Substitutions in a minibinder against a probable chorismate pyruvate-lyase

The target was a probable chorismate pyruvate-lyase from Thiomonas.

Target sequence: MPVHRVRRIASPPSETWPPARPAARRSGLESWLTDAGSLTRRLRQHSTQFELRLLRHGAARALRDEYPLLGLPQGRKVWRRDVLLIADGVPRVLGHSVCRLDALRGPWRLLRHLGIKPVGDAVFTRAQTRRSDLRVRLLRASHPLCRVRHAAQRDGPHWARRSSFVYRGSALWVSEVFFFPETA

Starting binder sequence: MTVEEAEKKIKEYLKEKGVKKYSDEVVRVAAEGAVNGKYDDDFYMALYILMGDKPEELLEFLKKAVKQ

A model of the two together, with the target as the first chain:
């Protein structure tokens, strides 16, 4: 099985989150926020028990700032997948993925069969996938991704990152929210 | 071999490995890639979805099965 380093592309003009650098340096989480590798593998290596819990997948609304990234009008249903990465019983990361519904009849059609397997690892199987630069933001407690009650011990604020994976011109946007109670 | 024959071999392999839950669509993608010698990105993603941490085992099985 070829596992390729994913080639990079520029973030689209509609991306409003700032570049990971220098913002990630102030977070105490720079190595996590800028890690181009598998977060799932990294969390497993630092835990005795690891669980990926599927919170939802299927047709749903995206977040307000995601519609310009997807080229869709506000309120349009998209394919959405939310997972919780749990290490030693503690939720550590919320994974939030969106793409256009029509992509599930084309470049991303296999995503609906992913089950509890990490989306990040799946996209690394594709040699032709390109990845946009990682963007980061400190999300306030009121942010919808911070308000996933079973995901965190506190509502926020939480650092998040996002980037897109582009395959055959079709983007899959992946956001990860880090529920780390301290920087270590 | 035909795609249908490859699908059956994949399903038998998955049963032997204890994989009880899978999509017929993913099995067909893997079977078509193997029969047609088309090891493209969809093929590899299908192997990952079917076998998780051990997609290389399924790849080697399919290469061997198609040569016979």
């Amino acid at each position: 099985m070829p596992v390729h380093r994913v080639r990079r592309i520029a973030s689209p003009p509609s991306e409003t989150w700032p570049p990971a650098r220098p913002a990630a340096r102030r977070s105490g989480l720079e190595s996590w926020l800028t890690d181009a590798g598998s977060l799932t593998r990294r969390l497993r290596q630092h835990s005795t028990q690891f669980e990926l819990r599927l919170l939802r997948h299927g047709a749903a609304r995206a977040l307000r700032d995601e519609y310009p990234l997807l080229g869709l009008p506000q309120g349009r249903k998209v394919w959405r997948r939310d997972v919780l990465l749990i290490a030693d019983g503690v939720p550590r990361v919320l994974g939030h993925s969106v793409c256009r519904l029509d992509a599930l009849r084309g470049p991303w059609r296999l995503l609906r069969h992913l089950g509890i397997k990490p989306v990040g690892d799946a996209v690394f199987t594709r040699a032709q996938t390109r990845r946009s630069d990682l963007r980061v933001r400190l999300l306030r407690a009121s942010h919808p991704l911070c308000r996933v009650r079973h995901a965190a011990q506190r509502d926020g604020p939480h650092w998040a990152r996002r980037s897109s994976f582009v395959y055959r011109g079709s983007a899959l946007w992946v956001s990860e929210v880090f529920f780390f109670p301290e920087t270590a | 071999m035909t795609v249908e024959e490859a699908e059956k071999k994949i399903k038998e392999y998955l049963k032997e490995k204890g994989v009880k839950k899978y999509s017929d669509e993913v099995v067909r993608v893997a079977a078509e890639g193997a029969v047609n010698g088309k090891y493209d990105d969809d093929f590899y993603m299908a192997l990952y979805i079917l076998m998780g941490d051990k997609p290389e085992e399924l790849l080697e099985f399919l290469k061997k099965a198609v040569k016979q």

All structures and outcomes here were computed rather than measured, and real binding may differ.

Y44K, in helix 3 of the binder, left predicted binding about flat. The tyrosine had rested against target M1 and P2, whereas the lysine only grazed target T125. Losing the ring cost little, which suggested that its contacts were dispensable. The parent sequence was kept.

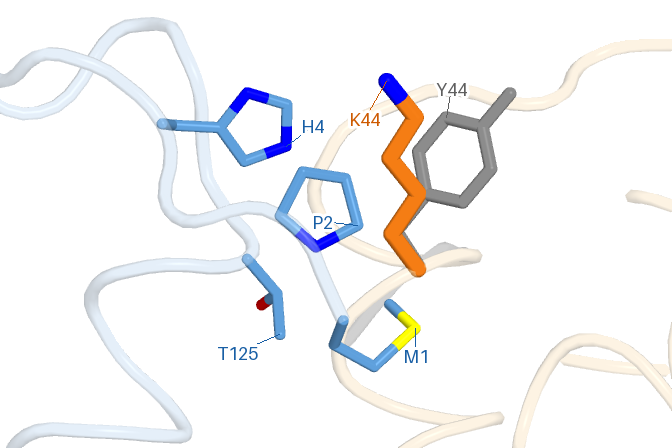
Y44K beside target M1, P2, H4 and T125, with the old side chain gray, the new one orange and target residues blue. Throughout, dashed lines are the polar contacts of just the one model drawn; the text counts only contacts that most of the models share.

Within the binder, E25P+M45Y greatly decreased predicted affinity, and the mutant was dropped. In helix 2, E25 had formed salt bridges with target R109 and R112, while M45 in helix 3 lay against target L110, A122 and R126. The mutant could not be placed reliably. Proline removes the charge and can distort a helix, and tyrosine may have been too bulky, but neither was tested alone.

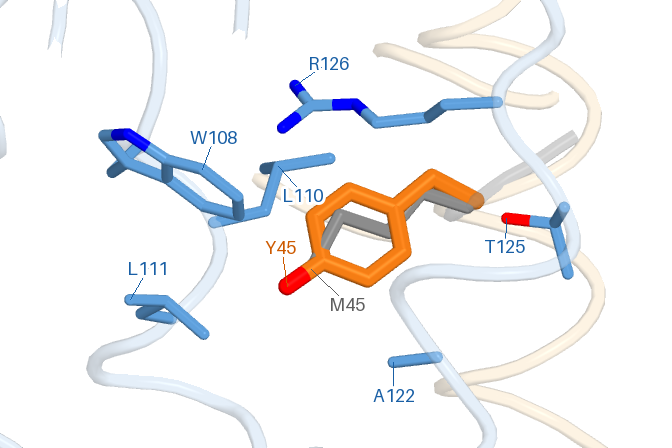
M45Y among target W108, L110, L111, A122, T125 and R126.

The sequence containing Y48F was predicted to bind more tightly. Without its hydroxyl, this helix 3 ring kept its contacts with target K117, D121, A122 and T125 and exchanged L114 for P118. Binder D41 also gained a hydrogen bond to target Y167. Burying a hydroxyl is costly without a good partner, so the site probably suited a nonpolar ring. This mutant became the parent sequence.

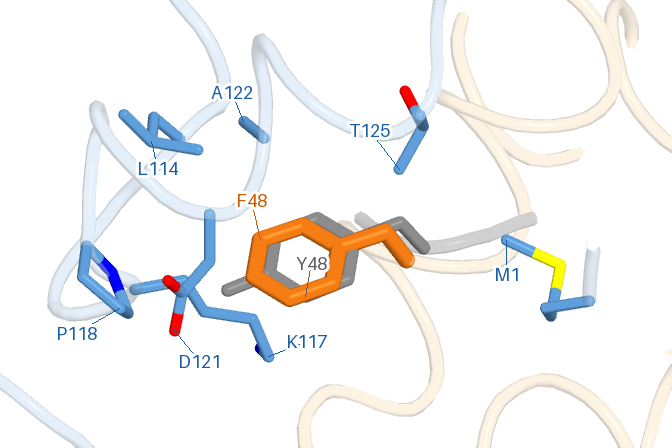
Y48F among target L114, K117, P118, D121, A122 and T125.

I49V on the binder left modelled binding roughly level and was not adopted. The shorter helix 3 side chain traded target L110 for L114, while keeping its contact with target H113 and its backbone hydrogen bond to K117. Either branched hydrophobic residue seemed to fit.

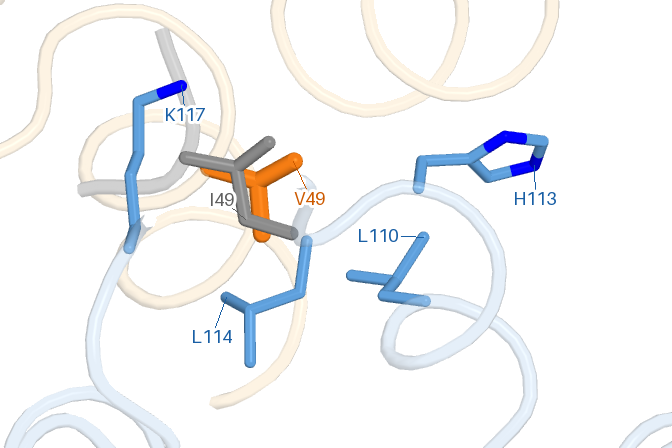
I49V beside target L110, H113, L114 and K117.

The combination D41Y+M45D+A46M+L59Y sharply lowered expected affinity and was discarded. No dependable bound arrangement emerged. Binder D41, in helix 3, had hydrogen-bonded to target Y167 and the A127 backbone, whereas binder A46 and L59 had hardly reached the target. Losing those bonds, or putting a charge where M45 had met target L110 and A122, could have been responsible.

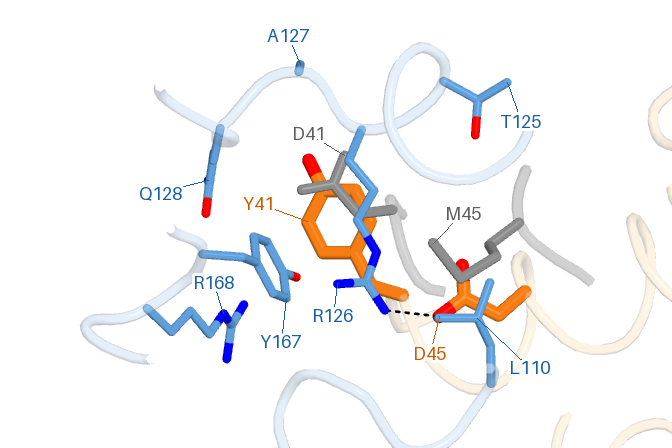
D41Y+M45D near target L110, R126, A127 and Y167.

The mutant carrying L47I was predicted to bind about as tightly as the parent sequence, which stayed in place. Both isomers leaned on target M1 from helix 3, so the position of the side-chain branch apparently mattered little.

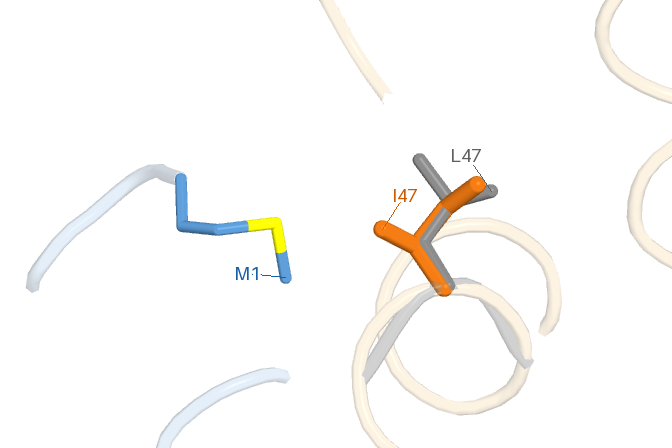
L47I beside target M1.

E25M+Y44F+I49R+L50V sent computed binding far down and was not kept. The mutant's position on the target was uncertain. Methionine could not reproduce the salt bridges of binder E25, and arginine brought a long, positive side chain to a spot against target L110, near R109 and K117. Both were plausible liabilities, though inseparable from the other substitutions. Binder L50 had made no lasting contact.

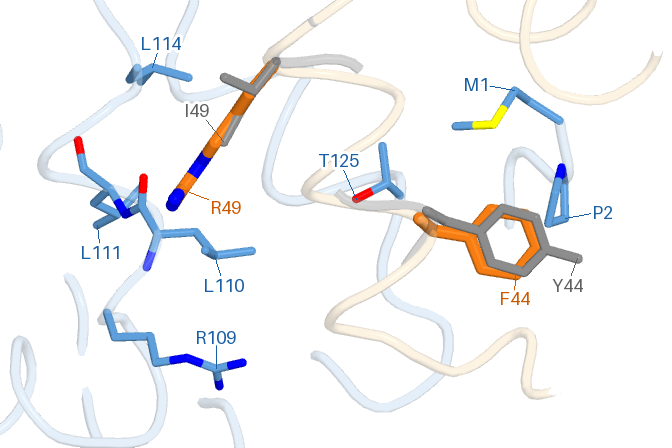
I49R+Y44F laid onto the parent sequence's pose, near target M1, P2, R109, L110 and L114.

Within the binder, D41S+A46K+I49P+E56Y greatly reduced predicted affinity, so the parent sequence stood. Again there was no trustworthy complex to inspect. Proline may have disrupted helix 3 where its backbone bonded to target K117, serine removed the charge beside target R126, and lysine added positive charge facing an arginine-rich surface. Binder E56, in helix 4, had touched target M1.

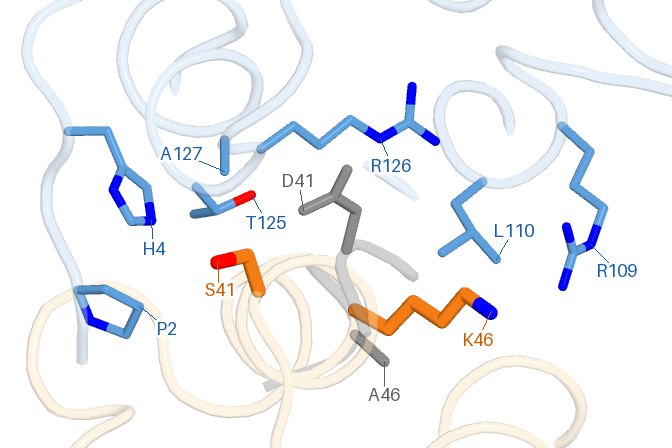
D41S+A46K laid onto the parent sequence's pose, near target R109, L110, R126 and A127.

The sequence containing D41E was predicted to bind far more loosely and was set aside. Glutamate kept the charge, still contacted target R126 and Y167, and hydrogen-bonded to the target backbone at A127 and Q128. The hydrogen bond to target Y167 disappeared, but the contacts did not explain so large a drop. One possibility is that this site was sensitive to side-chain length, even when charge was conserved.

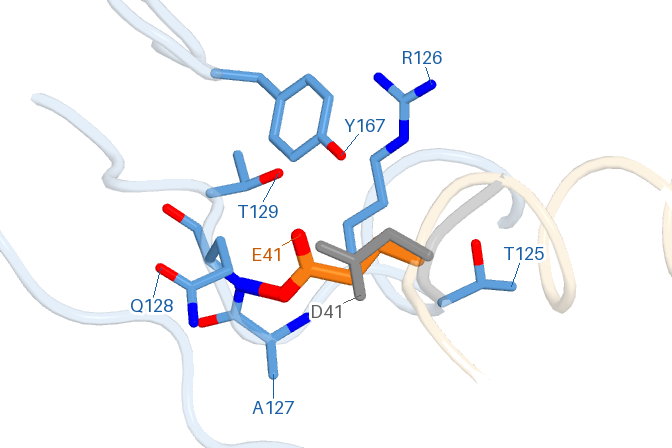
D41E beside target R126, A127, Q128 and Y167.

Y44N+P55A on the binder moved predicted binding up. Asparagine kept the contact with target M1 and exchanged P2 for T125, while alanine in helix 4 touched target M1 as proline had. A small polar residue may have suited the threonine, or alanine may have let helix 4 settle differently. Neither could be credited alone, and both entered the parent sequence.

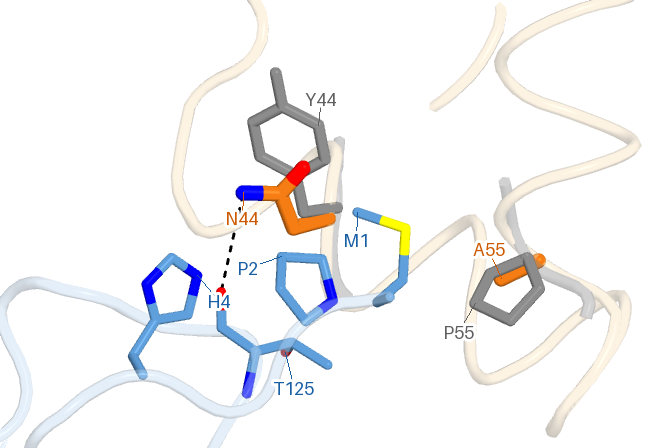
Y44N+P55A near target M1, P2, H4 and T125.

The K20T+V29T pair scarcely altered expected affinity and was not carried forward. Binder position 20, in a loop, had no consistent contact before or after. In helix 2, threonine skimmed target R109 and L110 just as the similarly shaped valine had. Such marginal involvement probably explained the tolerance.

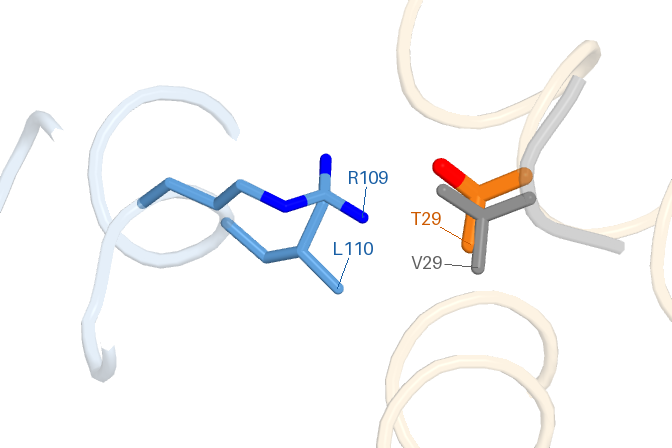
V29T beside target R109 and L110.

The mutant with S23K+N44G+I49V+E56R bound more loosely in the prediction and was dropped. Lysine lost the hydrogen bond from binder loop residue S23 to target H113, glycine gave up most of the contact with target M1 and T125, and arginine found no regular partner. Binder M45 and F48 also lost some packing, although D41 gained hydrogen bonds. Since I49V alone had been neutral, the other substitutions were likelier causes.

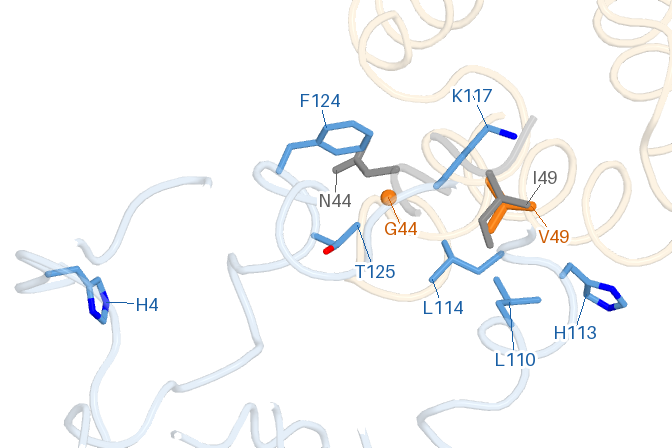
I49V+N44G near target L110, H113, L114, K117 and T125.

Y13F+E16K+L47A+I49V raised computed binding, and this mutant became the parent sequence. Binder positions 13 and 16, in helix 1, made no sustained target contact. L47 had by now drifted from target M1, which alanine just brushed, and valine again exchanged target L110 for L114. Binder V29 gained packing against target L110, and M45 traded target A122 for L111, while binder D42 lost its salt bridges to target R109 and R126. The interface may have settled into a better fit, but no single substitution could be credited.

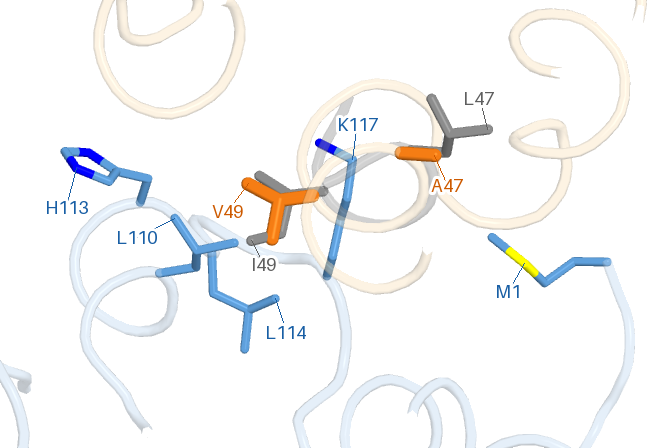
I49V+L47A near target M1, L110, H113, L114 and K117.

Within the binder, V26L+E56F decreased predicted affinity and was not retained. Leucine in helix 2 reached target L110 as well as H113, but binder V29 lost its hold on that same L110. Phenylalanine could not make the hydrogen bond that E56 now formed with the backbone of target M1. Either the lost bond or the rearranged packing could have outweighed the new contacts.

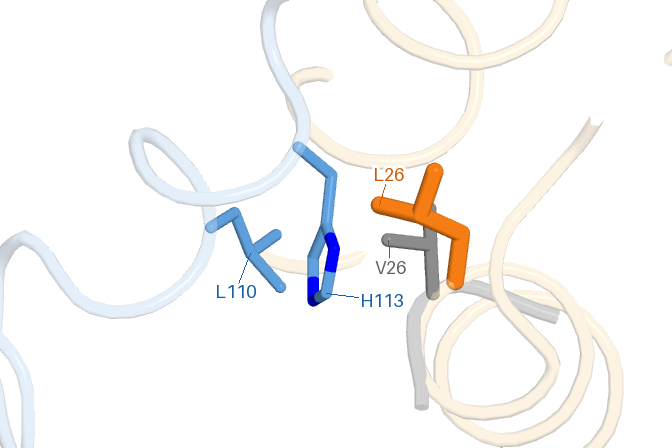
V26L beside target L110 and H113.

The sequence containing D41L+M45E+D53S+E56F was expected to bind far more loosely, leaving the parent sequence unchanged. It had no convincing placement on the target. The substitutions removed the hydrogen-bonding side chains of binder D41 and E56, along with the loop residue D53's charge, which had paired with target R44. They also put an acid where methionine had met target L110 and L111. Any of these could have contributed.

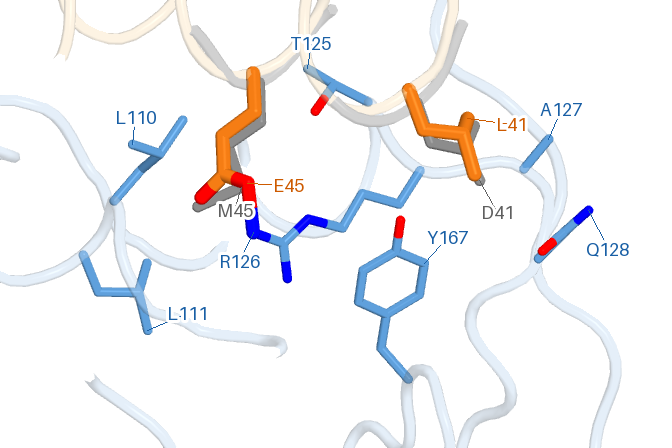
D41L+M45E near target L110, L111, R126, A127, Q128 and Y167.

The best design overall carried Y13F+E16K+Y44N+L47A+Y48F+I49V+P55A. It was predicted to bind far better than the starting binder, with a confidently modelled interface.

Final binder sequence: MTVEEAEKKIKEFLKKKGVKKYSDEVVRVAAEGAVNGKYDDDFNMAAFVLMGDKAEELLEFLKKAVKQ

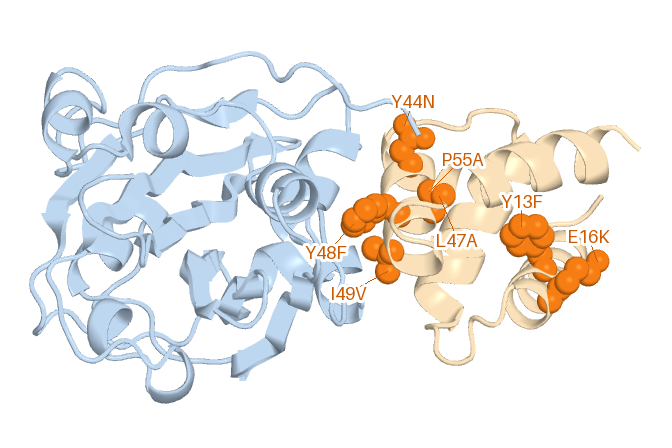
The whole final complex, with the target pale blue, the binder pale orange and side chains that differ from the start as orange spheres.

The predictions favored a binder whose helix 3 presented a nonpolar center: M45 against target L110, L111 and R126, F48 against target residues from L114 to T125, and valine or isoleucine at 49 beside target H113, with its backbone bonded to K117. Phenylalanine over tyrosine at 48 was the only gain traced to a single substitution. Smaller residues at binder positions 44, 47 and 55 were favored as parts of combinations.

Around that center, the favored design offered polar and acidic partners to an arginine-rich surface. The clearest preference was for aspartate at binder position 41, against the target backbone at A127 and Q128, where even glutamate fared much worse. Binder E25 paired with target R109 and R112, D42 with target R168 and D53 with target R44, while S23 and E56 hydrogen-bonded to target H113 and M1, respectively. None of these latter positions was tested alone.

The predictions argued against replacing D41 and, less certainly because the substitutions came in groups, against removing the acid at 25, placing charged or aromatic residues at 45, putting arginine at 49, or introducing proline at 25 or 49.